Client: What surface does this nanobody cover on the bacterial divalent-cation tolerance protein CutA?

The target sequence: MSNNTDQLVEEGVLLVLVTCPMDQSEGIASSLLESKLAVCINIIPRVKSFYRWQGKVQQDNESLMLIKCSSDNYRALEESILDMHPYELPEIITVSVSGGLSDYLNWVLHPDKNKSE

The starting nanobody: QVQLQESGGGLVQAGGSLRLSCAASGRNFRAYSFGWYRQAPGKEREFVATITFSGNTDYADSVKGRFTISRDNAKNTVYLQMNSLKPEDTAVYYCAAAKQPLPSGFLEEGDYKYWGQGTQVTVSS

The predicted pose of the binder on its target:
């Protein structure tokens, strides 16, 4: 069978999707990186959000954050996002990364590639 | 968890001005929306002003044009500037805070989870 990197990613890289107000996303991203809870974050601005609330369809403009972290960090990451996020019930969902460039995924799992001194 | 402490109350003559401060302790002040409420003796607590996490404001009709709510995220403080004060403004003023349940709109009194102890404002004629 092919030299498959799926086993490395099965053990621990998550893609975490978070929506938030556009003026809050960079502050949240910076804090998560500074605290080393996430390794890489993309921000997609001007996402149209449609959702049902109290029997009605609502819509808003938000940012979508694509956060890459190890699964070991997820609970602390979630707690940090809940603390910073302006919504009482923020959208935070995860997807397991099933494969990718092995050096990139290893970096997400072990971002201090220089061994800790 | 946020703890709120009001200050700046006192006795002032009608037509005068006061600035109330609400110092918030706890993490992530920027994530909270705030409100000012007041209660005069024998009356129910009433809405005065609100400011959202993004800086949008709203006011009770009775104070529009005279009162200004603001926030200073660097000092973790919300202010209520009260100008052209009237005896009817005499009350205990309370600061309140919560996170919003939805992206837009203003919080109502029952939405606020954290309340200060209040500061007395007395306007003499």
């Amino acid at each position: 069978m092919s030299n498959n990197t799926d086993q490395l990613v099965e053990e621990g890289v998550l893609l975490v999707l978070v929506t938030c107000p556009m003026d809050q996303s960079e502050g949240i991203a910076s804090s998560l990186l500074e605290s080393k809870l996430a390794v890489c974050i993309n921000i997609i601005p001007r996402v149209k959000s449609f959702y049902r609330w109290q029997g009605k369809v609502q819509q808003d403009n938000e940012s979508l954050m694509l956060i890459k972290c190890s699964s070991d960090n997820y609970r602390a990451l979630e707690e940090s996002i809940l603390d910073m996020h302006p919504y009482e019930l923020p959208e935070i969902i995860t997807v397991s990364v099933s494969g990718g460039l092995s050096d990139y995924l290893n970096w997400v799992l072990h971002p201090d590639k220089n061994k800790s001194e | 968890q946020v703890q709120l402490q009001e200050s700046g109350g006192g006795l002032v003559q009608a037509g005068g001005s006061l600035r109330l401060s609400c110092a918030a302790s706890g993490r992530n002040f920027r994530a909270y929306s705030f409100g000012w409420y007041r209660q005069a003796p024998g009356k129910e607590r009433e809405f005065v002003a609100t400011i959202t996490f993004s800086g949008n404001t709203d006011y009770a009709d009775s104070v529009k044009g005279r009162f200004t709510i603001s926030r200073d995220n660097a000092k973790n403080t919300v202010y209520l500037q009260m100008n052209s004060l009237k005896p009817e403004d005499t009350a205990v003023y309370y600061c309140a805070a919560a996170k919003q349940p939805l992206p837009s709109g203003f919080l109502e009194e029952g939405d606020y989870k954290y309340w200060g102890q209040g500061t007395q404002v007395t306007v003499s004629s």

Consultant: It covers a patch of helix, loop and strand, including the target's stretch from L82 to E88, its P21 and Q24, and its Y51, W53 and D60. Numbering is sequential along each chain, with no antibody scheme. All structures and binding effects here are a prediction model's presumably sensible guesses, and none is a measurement.

Client: What does T52D, in CDR2, do in the first trial?

Consultant: It comes out ahead in the prediction and becomes the working design. Neither threonine nor aspartate steadily touches the target, but binder S54 gains a hydrogen bond to target D23, so the benefit may be indirect.

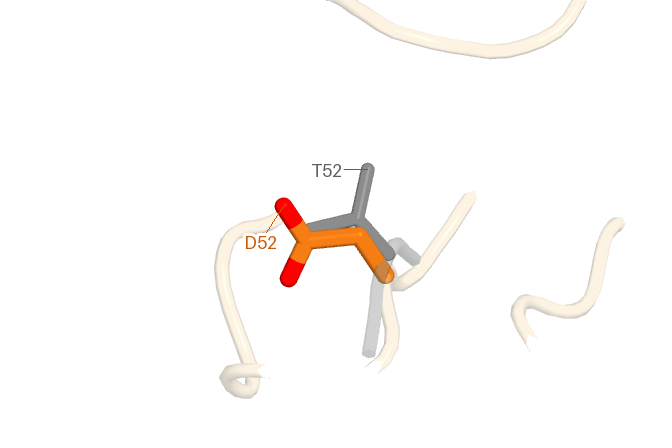
The binder's T52D mutation, old side chain gray and new orange, with no target residue (otherwise blue) close enough to draw. Only one of the repeated predictions is pictured each time, with dashes for its possible hydrogen bonds; a bond that most other predictions lack is treated as absent in the text.

Client: And D52T together with F53H?

Consultant: The predicted effect is strongly negative, so neither stays. Binder F53 rests against target P21, Q24 and P86, whereas the variant cannot be placed reliably. Either a more polar ring or the return to threonine could be responsible.

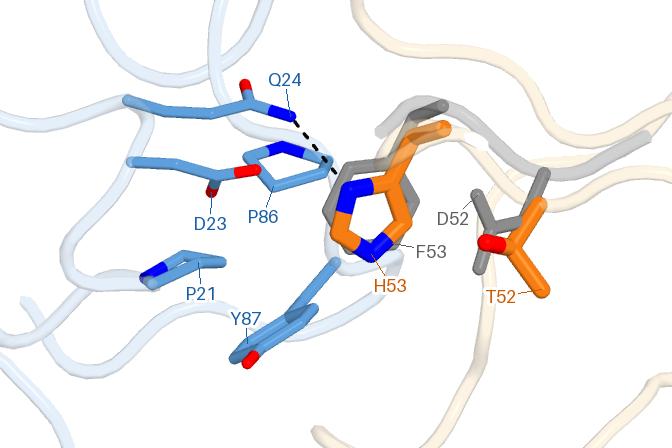
F53H and D52T, with target P21, Q24 and P86.

Client: What about R27Y in CDR1 with S104H in CDR3?

Consultant: That makes a better predicted binder, and both mutations carry forward. Binder position 27 trades a salt bridge with target D83 for packing against it. Histidine keeps the serine's hydrogen bond to target D60, adds one to Q58 and lies against both. Its longer reach plausibly helps, though the trial doesn't separate the mutations.

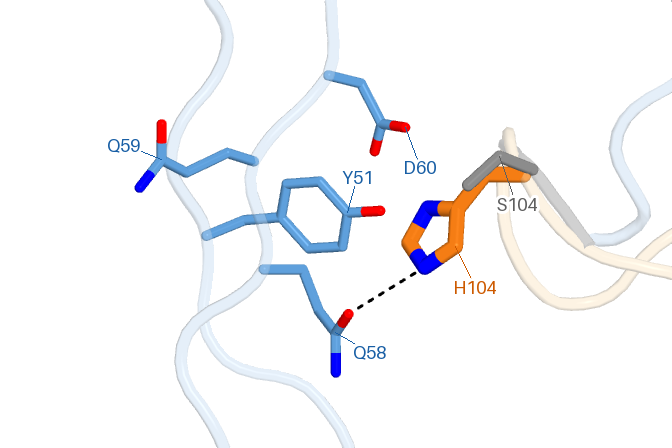
S104H, with target Y51, Q58, Q59 and D60.

Client: How does A31I fare?

Consultant: It falls far behind in the prediction and is dropped. Binder A31 sits against target M84, and with isoleucine no dependable bound arrangement emerges. Perhaps a bulky, branched side chain lacks room there.

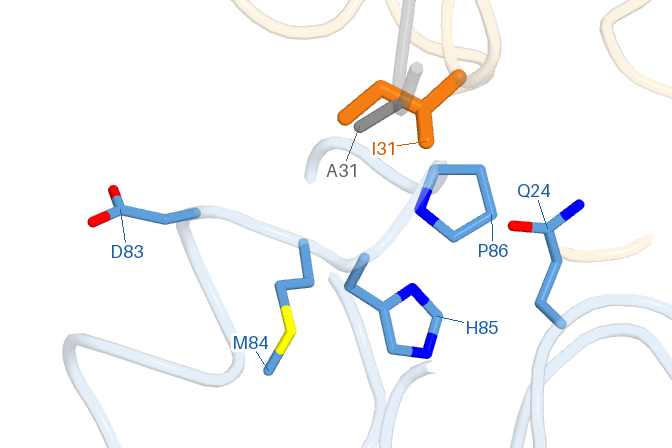
A31I, with target M84, H85 and P86.

Client: What happens with F53Y?

Consultant: The predicted effect is positive, and Y53 joins the working design. Tyrosine covers target P21, Q24 and P86 just as phenylalanine does, and aromatic faces generally suit proline rings. Binder K113 loses its salt bridge to target E88, so the contacts don't explain the gain.

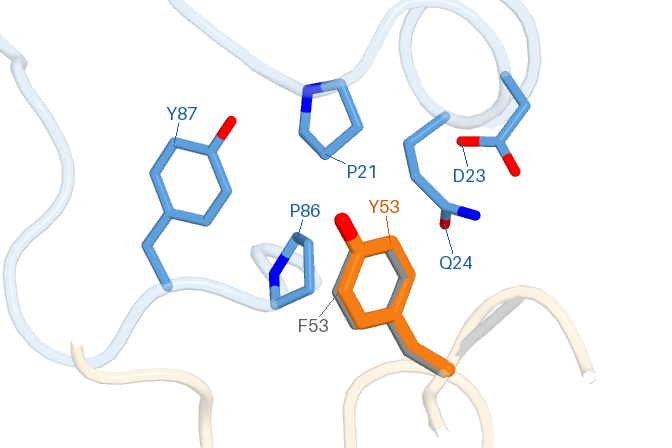
F53Y, with target P21, D23, Q24 and P86.

Client: And N28G, in CDR1?

Consultant: It is a much poorer predicted binder, so N28 stays. Asparagine lies against target D83, which glycine only grazes. Binder K99 loses its hydrogen bond to that residue's backbone, and binder H104 its bond to target Q58, although the K113 salt bridge returns. Glycine may loosen the loop and shift the whole fit.

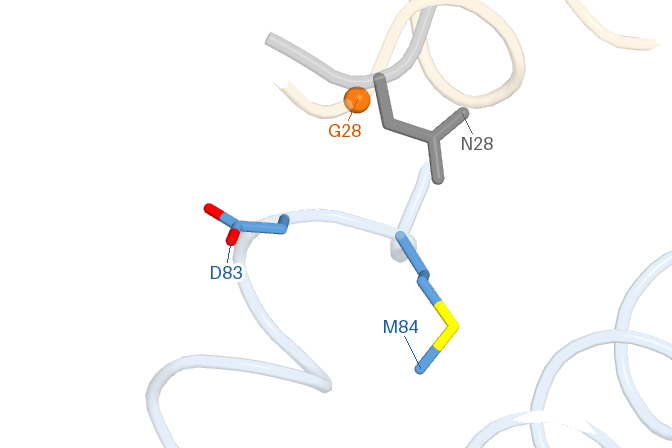
N28G, with target D83 and M84.

Client: What comes of pairing Y53F with H104Q?

Consultant: The pair lands far behind in the prediction and is discarded. No trustworthy placement remains to inspect. Phenylalanine is tolerated in earlier designs, which casts suspicion on losing the histidine's fit against target Q58 and D60, but that is only an inference.

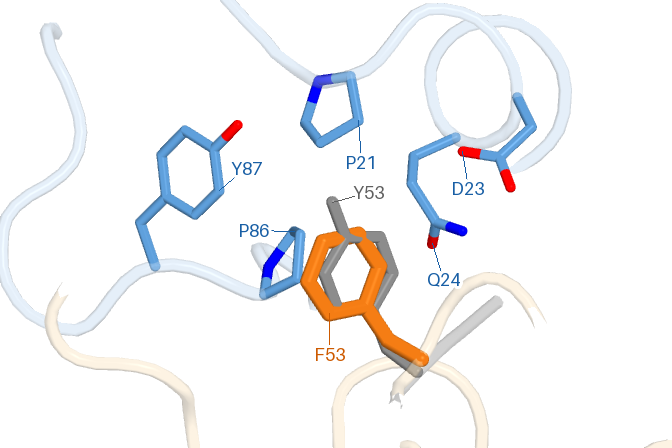
Y53F, with target P21, Q24 and P86.

Client: How about N28R?

Consultant: Its predicted effect is strongly negative, leaving the working design unchanged. Arginine touches target M84 as well as D83, but forms no salt bridge with the aspartate. Binder K113 regains its bridge, while binder H104 loses its hydrogen bond to target D60. With both glycine and arginine behind, asparagine's modest size and polarity seem to matter.

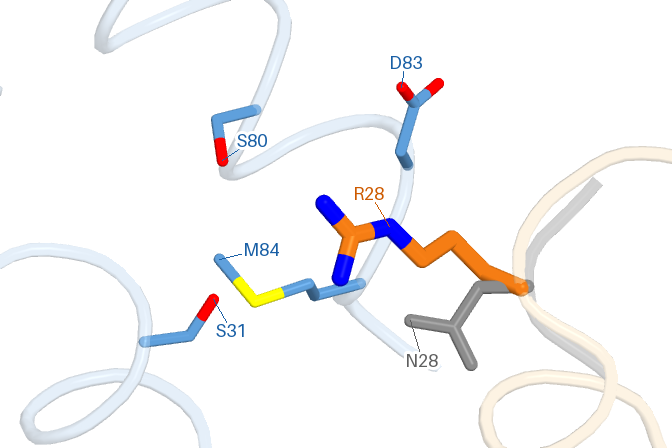
N28R, with target S80, D83 and M84.

Client: What does the trial of Y27I with A31V show?

Consultant: A far poorer predicted binder, and neither mutation is kept. Binder position 27 loses its faint contact with target D83, while valine extends beyond target M84 to H85 and P86. Binder R30 gains a hydrogen bond to target Q24, but the binder's N28 packing and K99 bond at target D83 disappear, as does its H104 bond to target Q58. Extra bulk at 31 may displace its neighbors, consistent with A31I, though Y27I could contribute.

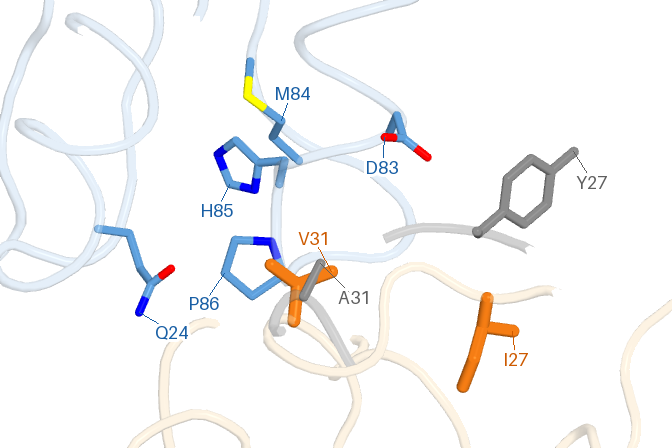
A31V and Y27I, with target D83, M84, H85 and P86.

Client: And Q100V with P101I, in CDR3?

Consultant: They come out far behind in the prediction and are set aside. Valine keeps the backbone hydrogen bonds to target P86 and E88 and adds packing on Y87. Isoleucine settles against target W53, which proline only skims. The binder's K113 bridge returns and its H104 bond to target Q58 goes, which hardly explains so large a drop.

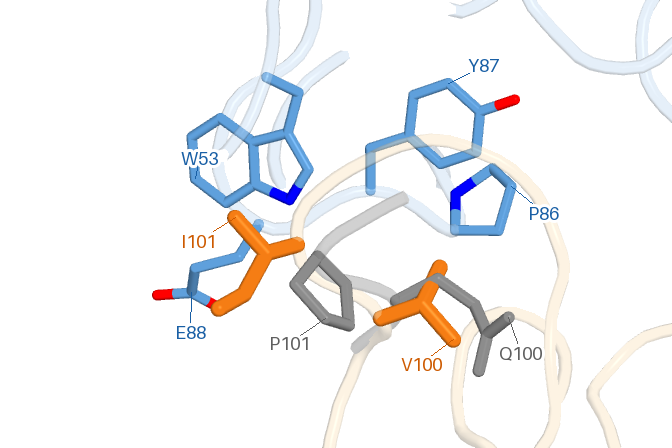
Q100V and P101I, with target W53, P86, Y87 and E88.

Client: What about A98G with P101L?

Consultant: This gives a better predicted binder, and both enter the working design. Binder position 98 makes no lasting contact either way. Leucine leans on target E88, where proline only brushes it and W53. Binder P103 also reaches target E62, and binder K113 pairs with E88 again. The loop may seat better, but neither mutation can take the credit alone.

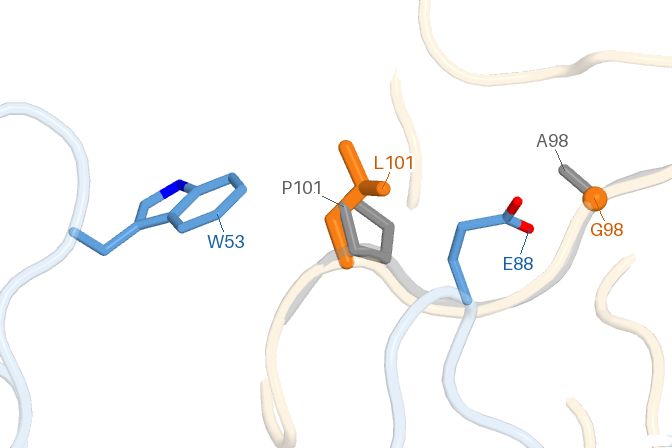
P101L and A98G, with target W53 and E88.

Client: How does P103G turn out?

Consultant: The predicted effect is negative, so proline stays. Its ring nestles among target Y51, D60, E62 and Y87, whereas glycine offers just a backbone hydrogen bond to Y87. Binder L101 swaps its packing for backbone bonds to target E88 and L89, and binder Q100 loses its bond to target P86. The new bonds apparently don't make up for the missing ring.

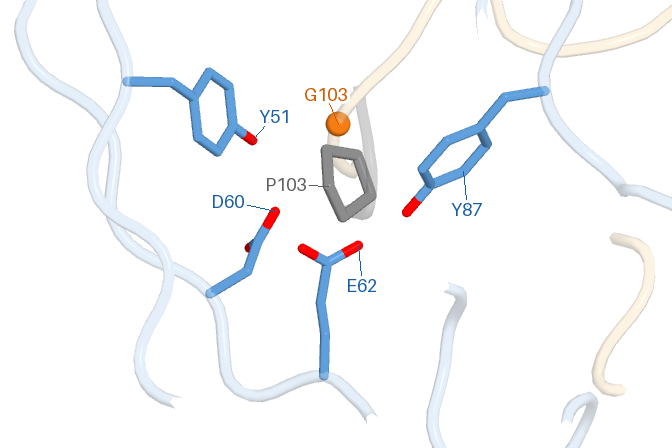
P103G, with target Y51, D60, E62 and Y87.

Client: And Q100P?

Consultant: It trails far behind in the prediction and isn't adopted. Proline has no backbone amide hydrogen to donate, which fits the loss of the bond to target P86 while that to E88 survives. Binder L101, L102 and P103 also lose packing on target E88, Y51 and D60, respectively, despite some new contacts elsewhere. Since the valine variant keeps those backbone bonds and also trails, they may be only part of the story.

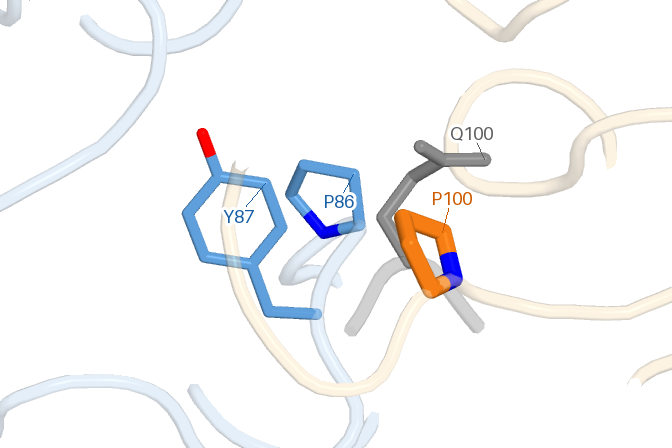
Q100P, with target P86 and Y87.

Client: What do Q100M and H104A do together?

Consultant: They make a much poorer predicted binder, and the working design stands. Methionine preserves the backbone bonds, but alanine cannot supply histidine's hydrogen bonds to target Q58 and D60, and scarcely reaches Y51 and W53. Binder P103 also slips off target E62. Losing histidine is a plausible cause, although methionine isn't cleared.

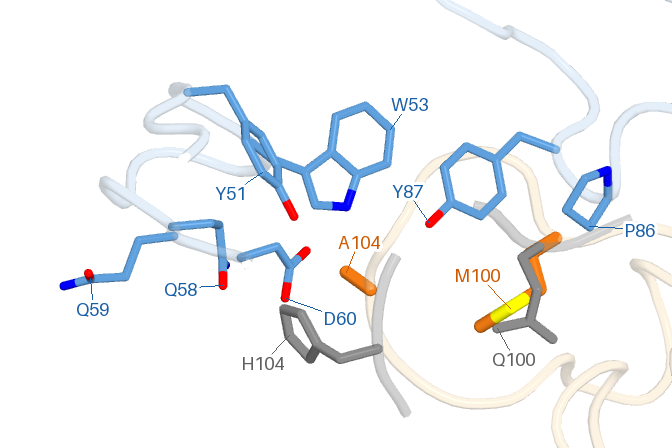
Q100M and H104A, with target Q58, D60, P86 and Y87.

Client: What is the result of Y53H?

Consultant: The predicted effect is strongly negative, so tyrosine remains. Histidine still meets target P21 and P86, but replaces packing on Q24 with hydrogen bonds. Farther away, the binder gains contact with target L89, while its H104 lets go of target D60. A larger, less polar ring seems to suit this patch better.

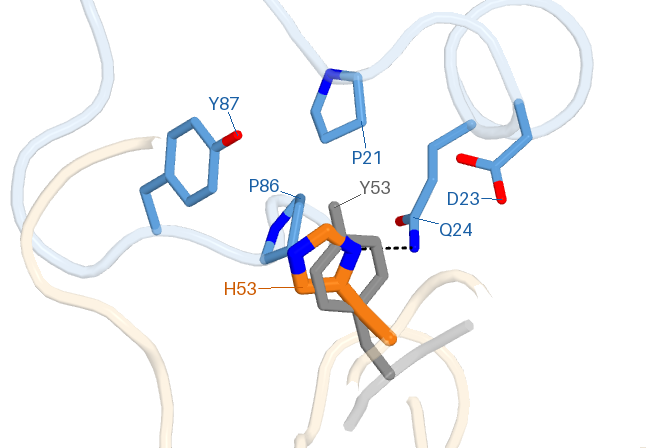
Y53H, with target P21, Q24 and P86.

Client: Which design is best overall?

Consultant: The one carrying R27Y, T52D, F53Y, A98G, P101L and S104H. It comes out far ahead of the start in the prediction, with moderate confidence in its modelled interface.

Its sequence: QVQLQESGGGLVQAGGSLRLSCAASGYNFRAYSFGWYRQAPGKEREFVATIDYSGNTDYADSVKGRFTISRDNAKNTVYLQMNSLKPEDTAVYYCAAGKQLLPHGFLEEGDYKYWGQGTQVTVSS

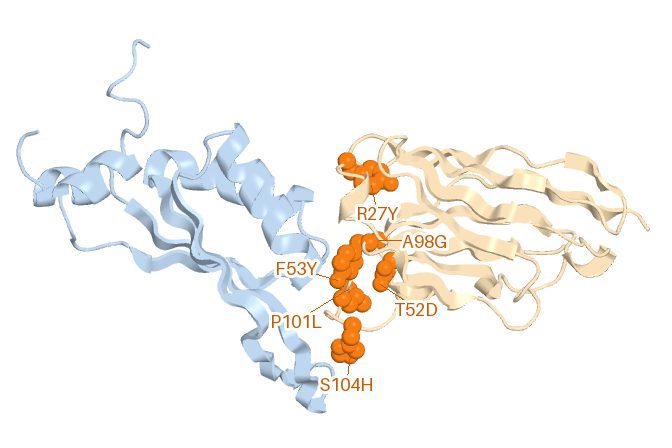
The whole final complex, target pale blue and binder pale orange, with side chains that differ from the start as orange spheres.

Client: So what does this target want from a binder?

Consultant: The predictions favor a CDR3 that follows the target's loop around P86. Binder K99 donates hydrogen bonds to the target backbone at L82, D83 and H85, and binder Q100 pairs backbone to backbone with target P86 and E88. Binder L101 and the positively charged K113 also meet that glutamate. Against the target's strands, they favor hydrophobic L102 on target Y51 and W53, proline at binder 103, and histidine at 104 to bond with target Q58 and D60.

In the other loops, they favor a six-membered aromatic ring at binder 53, preferably tyrosine, over the target's prolines. Small polar side chains suit the nearby acids, with binder S54 at target D23 and binder N28 at target D83, while alanine at binder 31 fits against target M84. They argue against bulk at binder 31, glycine or arginine at 28, histidine at 53, proline at 100 and glycine at 103. Other replacements of binder Q100 or H104 also look risky, though that evidence comes only from paired mutations.